Biochemist: The target is a DUF2732 domain-containing protein from Enterobacterales.

Target sequence: MSLTVGQEMRNKADSEATNWMLNQARNQAKADAAITFSSHLDSLISHAIQEQLDRVEILELLGQESIRFHNEGLENKEVM

Starting minibinder: MSTAERIIILFRILAPKLESDEDLRLAKRNLRMLAEMAVEYGVDEREMERAVKEIEEELEEALEEAERRRAQ

Co-folded model of the target and the binder:
Amino acid sequence: MSLTVGQEMRNKADSEATNWMLNQARNQAKADAAITFSSHLDSLISHAIQEQLDRVEILELLGQESIRFHNEGLENKEVM
Amino acid sequence: MSTAERIIILFRILAPKLESDEDLRLAKRNLRMLAEMAVEYGVDEREMERAVKEIEEELEEALEEAERRRAQ
């Protein structure tokens, strides 16, 4: 017993709605990652000012954060 | 405030603290790593490159100033 035309049309509509929702989720995740990066930069600025960080402290902080972000971007696991 | 402006502010806080060519080298390396991430997250590449060039000039000038003070 094969699928009816009505069943096939319903399955296609469900797939299109699912794809639309997956695309919306991807767009939101990218927007969230960009906001997270910007917020981290704000936190670094606030920290450097509030704690009156010296050159060694600032250079280490920027180095650590740069490596952290780079590693997160290069990870080929769930970073997708 | 844009992500590029946040990067500019961070390095303007650092610039007057530079004391050596090694400090400058590390500052430039960190700057380019952060700029790469900013572009990855959507900052216009040309805008970011202009900002990077400006920051590098300011870092170089700041180190020259610091070296002049130490020569006294």

Structural biologist: All the structures and outcomes here are computed predictions, untested by experiment.

Biochemist: The first step makes Lys17Glu and Asn30Gln in the binder. Lys17, in helix 1, lies against target Asp54, Arg55 and Ile58 and hydrogen-bonds to the Leu53 backbone. Asn30, in helix 2, touches target Leu62 and hydrogen-bonds to the Leu59 backbone. Is it true that predicted binding stays about equal?

Structural biologist: False; it is far worse, with no reliable pose. A negative charge beside target Asp54 may be unfavorable, though Gln30 could contribute. The starting sequence remains the working design.

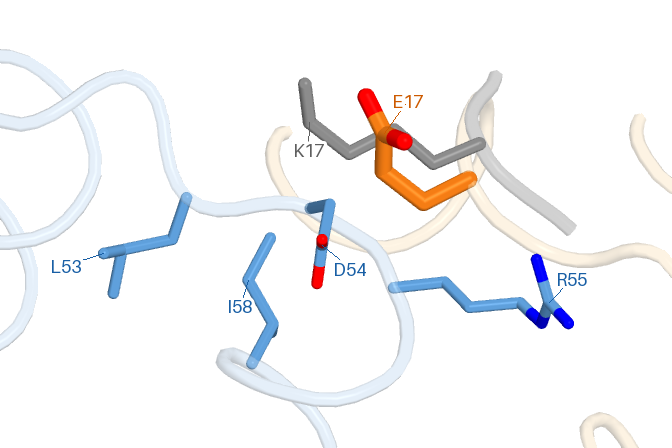
Lys17Glu near target Leu53, Asp54, Arg55 and Ile58, with the old side chain gray, the new one orange and target residues blue. Throughout, dashed lines are the polar contacts of just the one model drawn; the text counts only contacts that most of the models share.

Biochemist: Next come Asn30Met and Met33Gln. Met33 rests on target Ser66, Ile67 and His70. Would the binder bind better or worse?

Structural biologist: Neither; it is predicted to be similar, so we keep neither substitution. Met30 still touches target Leu62 but loses the hydrogen bond, while Gln33 trades packing for a hydrogen bond to Ser66. These changes may offset each other.

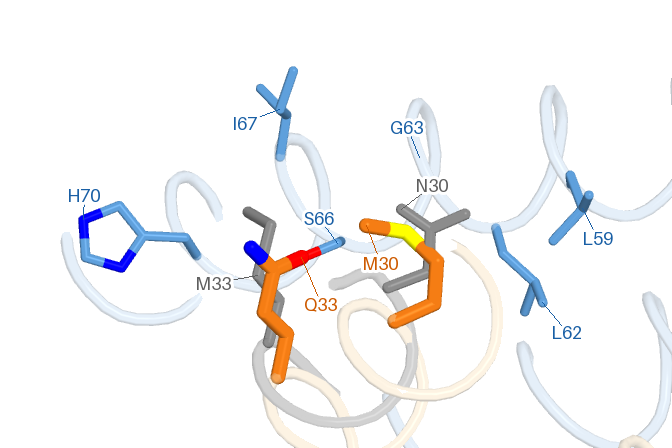
Asn30Met and Met33Gln beside target Leu59, Leu62, Ser66 and His70.

Biochemist: Ile7 grazes target Leu41, and Leu10 sits against Leu44, Ile45 and Leu62. How do Ile7Val and Leu10Asn look for binding?

Structural biologist: Very poor; predicted binding deteriorates sharply, leaving no dependable placement. Polar asparagine probably suits that hydrophobic patch badly, although the shorter valine may also matter.

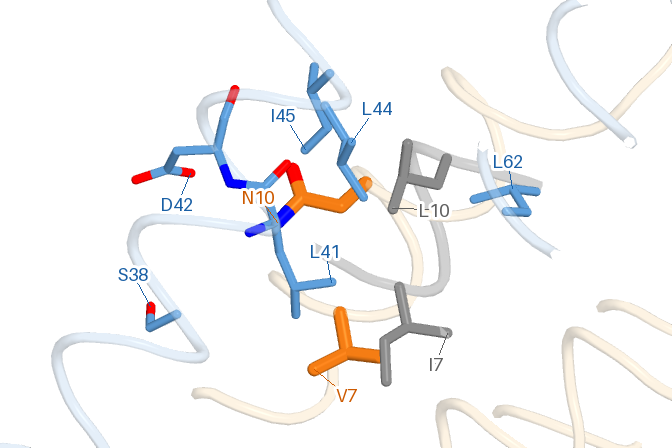
Leu10Asn and Ile7Val, laid onto the earlier design's pose, near target Leu41, Leu44, Ile45 and Leu62.

Biochemist: Now Met33Pro, at the residue facing target Ser66, Ile67 and His70, with Tyr41His, where tyrosine covers Ala33, Ala34 and Phe37. Is the pair predicted to strengthen or weaken binding?

Structural biologist: To strengthen it, and this becomes the working design. Pro33 retains only target Ser66, and His41 keeps tyrosine's partners. Binder Asn30 now reaches Ser66, and Leu34 shifts from there to Phe69. Proline may adjust how helix 2 sits, but neither substitution can be credited alone.

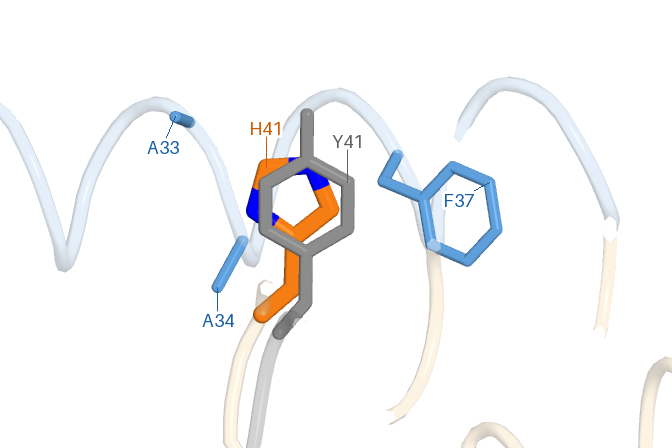
Tyr41His against target Ala33, Ala34 and Phe37.

Biochemist: Leu14 touches target Ile58 and Leu59, while Asp23 touches Leu59 and forms a salt bridge with Arg55. Do Leu14Ile and Asp23Tyr leave affinity intact?

Structural biologist: No, predicted affinity drops steeply, and no convincing complex emerges. Tyrosine cannot supply the salt bridge, and isoleucine, branching close to the backbone, may fit poorly.

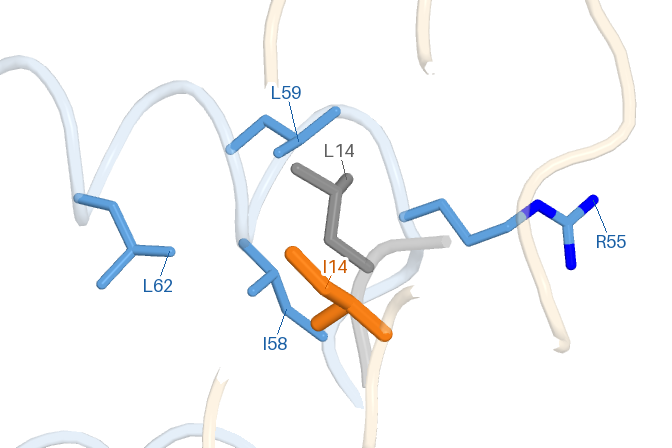
Leu14Ile near target Arg55, Ile58, Leu59 and Leu62.

Biochemist: Leu14Ile returns, this time with Thr3Leu, where threonine contacts target Phe37. Does this variant lose affinity?

Structural biologist: Yes, a great deal in the prediction, again without a trustworthy pose. The shared Ile14 suggests that shape matters beyond hydrophobicity, though the accompanying substitutions could be harmful too.

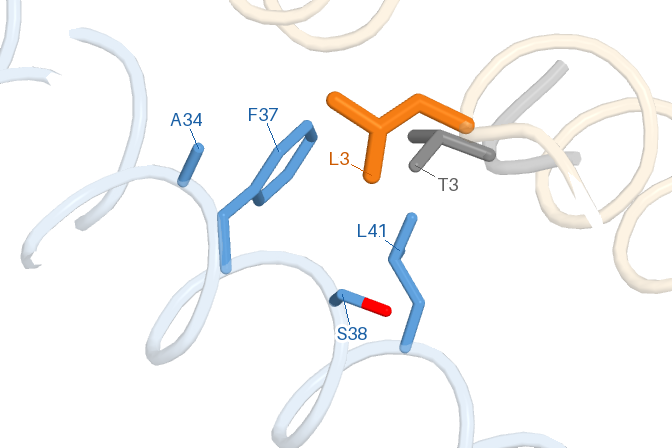
Thr3Leu near target Ala34, Phe37, Ser38 and Leu41.

Biochemist: Take Asn30Tyr and Glu40Ala. Asn30 now touches target Leu62 and Ser66, with a backbone hydrogen bond to the latter; Glu40 only brushes Gly73 and Asn76. I claim this variant and the working design bind about equally. True or false?

Structural biologist: False; the variant is predicted to bind better, and both substitutions carry forward. Tyr30 spreads across target Leu59, Leu62, Gly63 and Ser66, while Ala40 makes no lasting contact. Glycine's lack of a side chain plausibly leaves room for the ring, though removing the glutamate might also help.

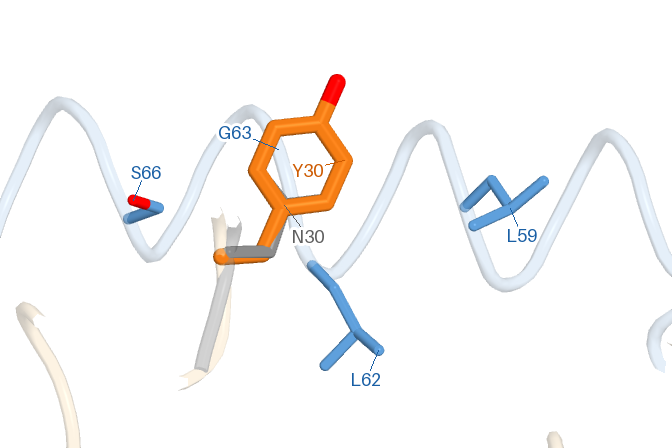
Asn30Tyr beside target Leu59, Leu62, Gly63 and Ser66.

Biochemist: Phe11 leans on target Leu62, and Leu14 on Ile58 and Leu59. Would binding be better or worse after Phe11Ile and Leu14Tyr?

Structural biologist: Much worse, apparently, with no credible predicted pose. Tyrosine may bury a hydroxyl among hydrophobic residues, or losing the ring at binder position 11 may loosen the packing.

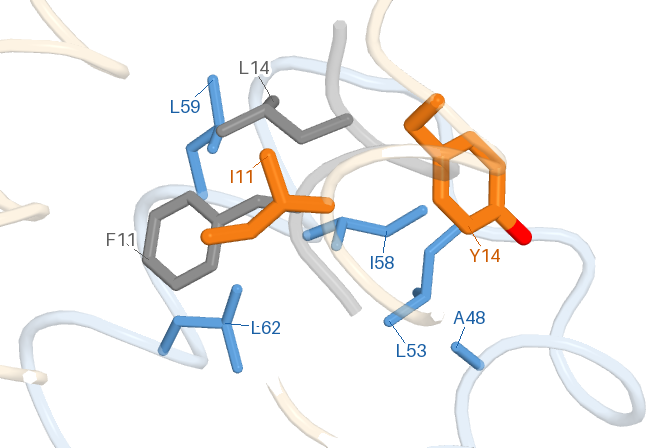
Leu14Tyr and Phe11Ile near target Ile58, Leu59 and Leu62.

Biochemist: Arg6 forms a salt bridge with target Asp42, hydrogen-bonds to Ser38 and touches Leu41 and Ile45. Leu10 contacts Leu44 and Ile45. How do Arg6Asp and Leu10Glu look?

Structural biologist: Poor; modelled binding falls drastically, and the binder finds no settled position. Either substitution could be responsible: one sets a negative charge against target Asp42, and the other brings charge into a hydrophobic patch.

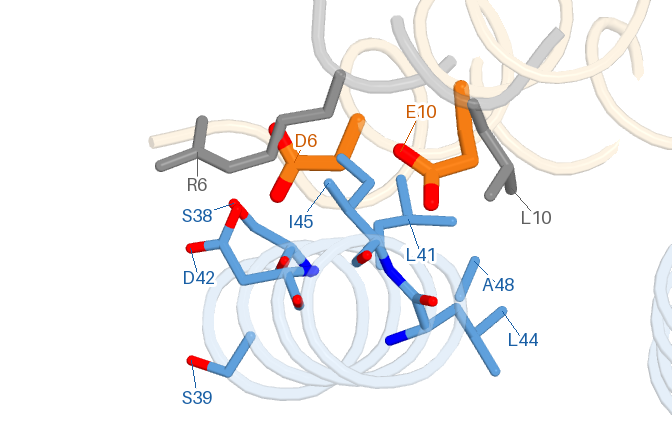
Leu10Glu and Arg6Asp, laid onto the earlier design's pose, near target Ser38, Asp42, Leu44 and Ile45.

Biochemist: Tyr30 spans target Leu59, Leu62, Gly63 and Ser66, and His41 covers Ala33, Ala34 and Phe37. Are Tyr30Ile and His41Tyr predicted to strengthen or weaken binding?

Structural biologist: To weaken it greatly. Ile30 holds only target Leu62 and Gly63, whereas Tyr41 has the same partners as histidine. The reduced coverage is a likely cause, but the reversion at binder position 41 may add to it.

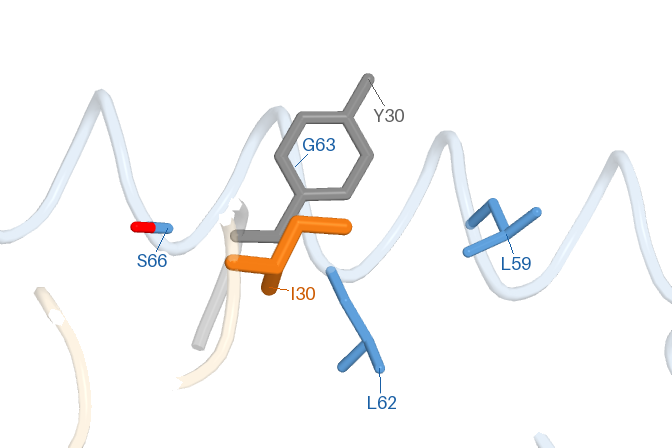
Tyr30Ile against target Leu59, Leu62, Gly63 and Ser66.

Biochemist: Asp23 pairs with target Arg55 and touches Leu59, and Pro33 rests on Ser66. Is affinity intact after Asp23Asn and Pro33Ala?

Structural biologist: No, computed affinity drops. Asn23 keeps both target neighbors but loses the salt bridge, and Ala33 scarcely reaches Ser66. Since asparagine is close to aspartate in shape, the charge may matter, as may losing proline.

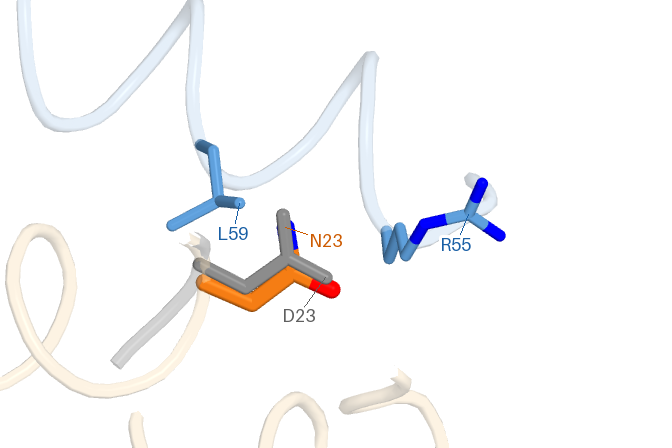
Asp23Asn beside target Arg55 and Leu59.

Biochemist: Thr3 contacts target Phe37, and Pro33 contacts Ser66. Do Thr3Leu and Pro33Met cost affinity?

Structural biologist: Yes, the predicted loss is large. Yet Leu3 adds target Ser38, and Met33 regains Ile67 and His70. Binder Ile7 loses Leu41 and Met37 loses Glu72, but the contacts don't readily explain so big a fall. Because Leu3 appears in another poor variant, it also clouds the case against Ile14.

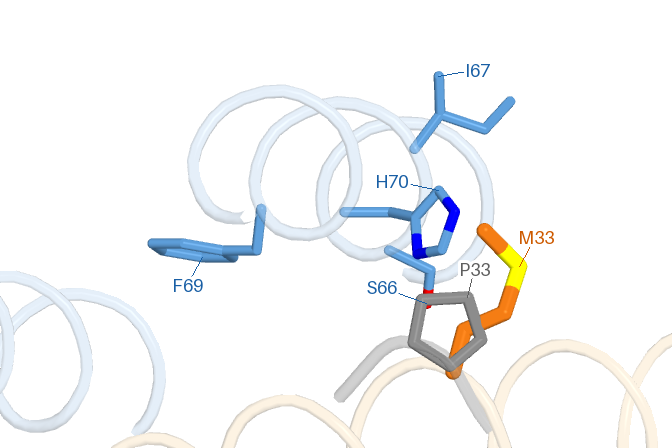
Pro33Met near target Ser66, Ile67, Phe69 and His70.

Biochemist: Consider Arg6Lys and Lys17Arg. Arg6 bonds with target Ser38 and Asp42, while Lys17 lies along Asp54, Arg55 and Ile58. True or false: predicted binding matches the working design's?

Structural biologist: True, roughly, and the working design stands. Lys6 preserves the salt bridge and hydrogen bonding to target Ser38. Arg17 keeps lysine's partners and hydrogen-bonds to the Leu53 backbone. A long, positive side chain seems sufficient at both positions.

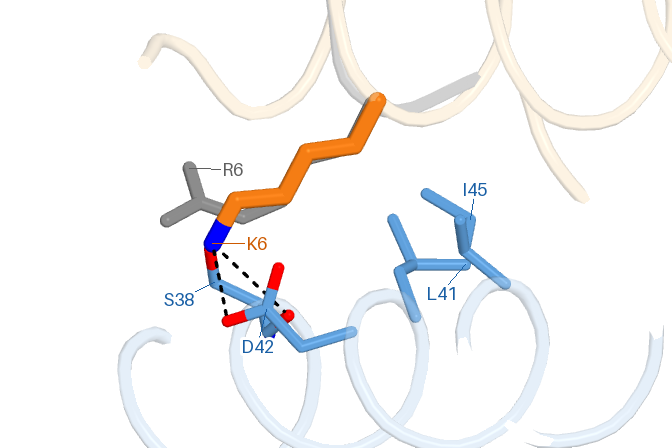
Arg6Lys beside target Ser38, Leu41, Asp42 and Ile45.

Biochemist: Ile7 now sits against target Leu41, and Ile9 against Ile45. Would the binder bind better or worse after Ile7Arg and Ile9Leu?

Structural biologist: Far worse in the prediction, which yields no reliable arrangement. A long, charged arginine at a hydrophobic contact is the more obvious suspect, but leucine isn't cleared.

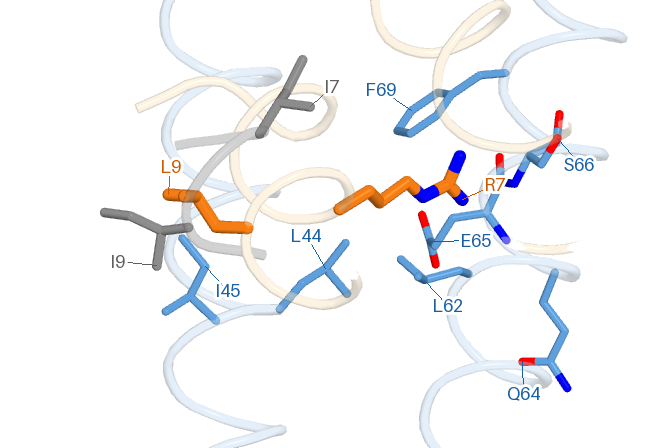
Ile7Arg and Ile9Leu, laid onto the earlier design's pose, near target Leu44, Ile45, Leu62 and Glu65.

Biochemist: How does Ile7Val, at that contact with target Leu41, look alongside Lys17Phe, at the residue touching Asp54, Arg55 and Ile58?

Structural biologist: Poor; predicted binding deteriorates severely, and the pose is uncertain. Phenylalanine removes the positive charge near target Asp54, while valine may fall short of Leu41.

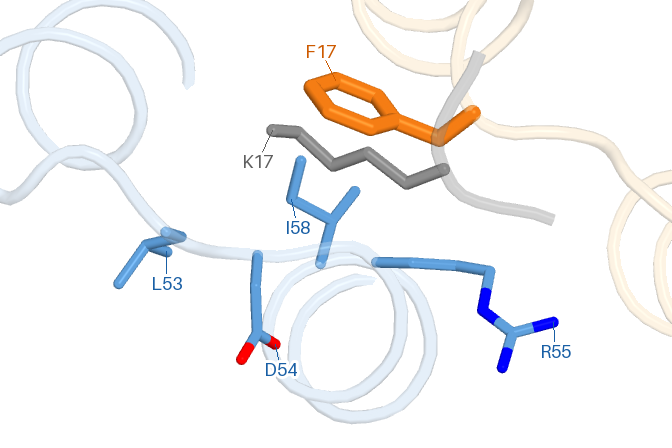
Lys17Phe near target Leu53, Asp54, Arg55 and Ile58.

Biochemist: Lys17His and Asp23Met alter the lysine beside target Asp54 and the aspartate paired with Arg55. Is binding predicted to strengthen or weaken?

Structural biologist: To weaken sharply, with no well-defined complex. Histidine is shorter than lysine and mostly neutral, and methionine is uncharged, so the binder probably loses its electrostatic match to both target residues.

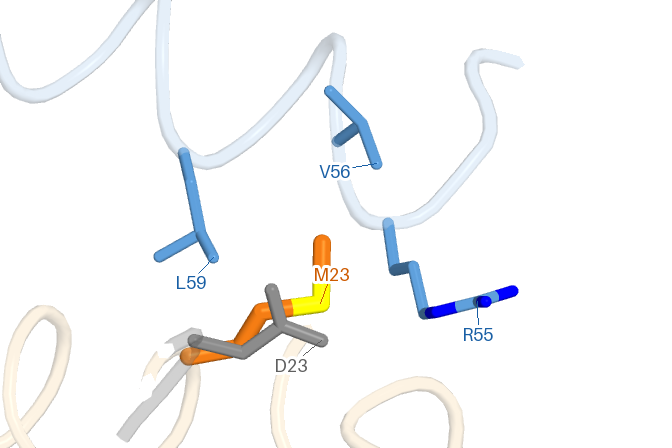
Asp23Met near target Arg55, Val56 and Leu59.

Biochemist: Leu14 touches target Ile58 and Leu59, and Leu34 touches Ser66 and Phe69. Do Leu14Phe and Leu34Phe leave affinity unchanged?

Structural biologist: No, predicted affinity actually increases, making this the working design. Phe14 adds target Leu62, and Phe34 adds Leu41, Leu62 and Glu65. The rings probably fill space that the leucines left open, though their contributions can't be separated. The earlier Tyr14 variant may therefore have suffered from its hydroxyl, or from Phe11Ile, rather than from ring size.

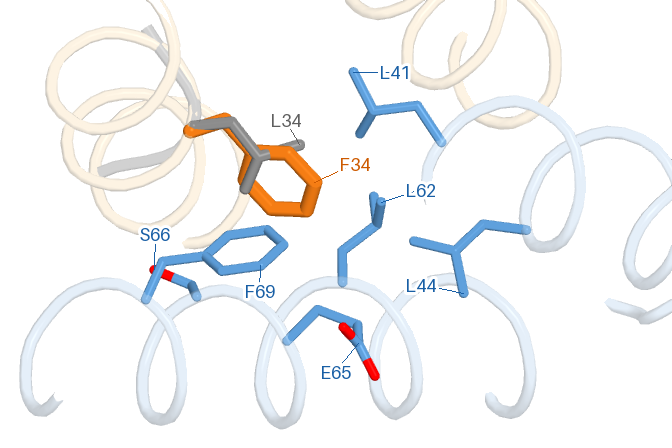
Leu34Phe among target Leu41, Leu62, Glu65, Ser66 and Phe69.

Biochemist: Ile13 contacts target Ile45, Ala48 and Ile49, and Met37 contacts Phe37, Phe69 and Glu72. Is affinity lost with Ile13Leu and Met37Ala?

Structural biologist: No, it is predicted to be about preserved, and neither substitution is adopted. Leu13 gives up target Ala48 and Ala37 gives up Glu72. Both retain their large hydrophobic partners, which may explain the tolerance.

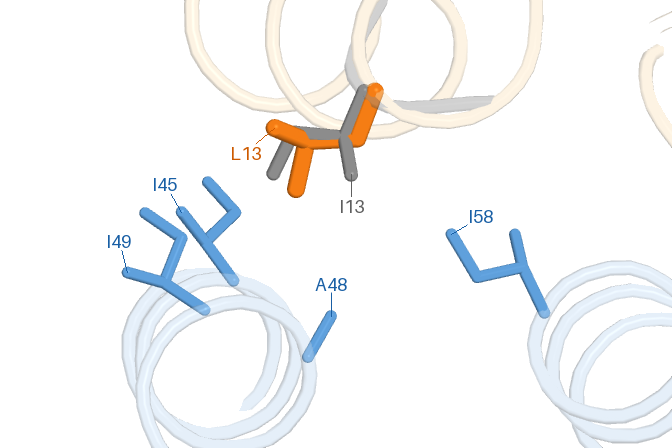
Ile13Leu near target Ile45, Ala48, Ile49 and Ile58.

Biochemist: Now Tyr30Phe and Phe34Asn. Tyr30 covers target Leu59, Leu62, Gly63 and Ser66, with a backbone hydrogen bond to Ser66; Phe34 reaches Leu41, Leu62, Glu65, Ser66 and Phe69. Is it true that the variant binds about as well as the working design?

Structural biologist: False; it is predicted to bind worse. Phe30 keeps the packing without the hydrogen bond, while Asn34 retains only target Phe69. Losing the ring at binder position 34 is the likelier cause.

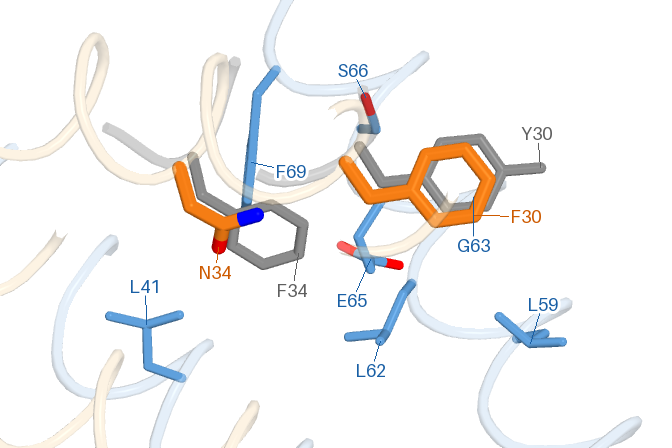
Tyr30Phe and Phe34Asn near target Leu41, Leu59, Leu62, Ser66 and Phe69.

Biochemist: Which design is best overall?

Structural biologist: The one carrying Leu14Phe, Asn30Tyr, Met33Pro, Leu34Phe, Glu40Ala and Tyr41His. It has a confidently modelled interface and is predicted to bind far better than the start.

Final sequence: MSTAERIIILFRIFAPKLESDEDLRLAKRYLRPFAEMAVAHGVDEREMERAVKEIEEELEEALEEAERRRAQ

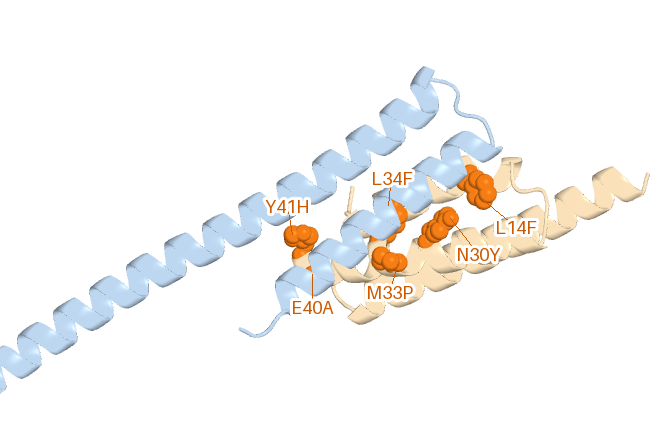
The whole final complex, with the target pale blue, the binder pale orange and side chains that differ from the start as orange spheres.

Biochemist: What does this target want from a binder?

Structural biologist: The predictions favor a hydrophobic face with matching charges at its edges, though paired substitutions leave individual roles inferred. Binder Ile7, Ile9, Leu10 and Ile13 cover the target helix from Leu41 to Ile49. Aromatic rings at binder positions 11, 14, 30 and 34 surround target Leu62. Proline at binder position 33 and histidine at 41 are favored together, while 13 and 37 allow some variation.

For charge, the predictions favor lysine or arginine at binder positions 6 and 17, near target Asp42 and Asp54, and acidic residues at 19 and 23, facing target Arg55. On the binder, they argue against removing the charge at 6, 17 or 23, putting polar or charged side chains at 7, 10 or 34, and shortening Ile7. Isoleucine at 14 or 30, tyrosine at 14 and leucine at 3 also appear only in variants predicted to bind much worse.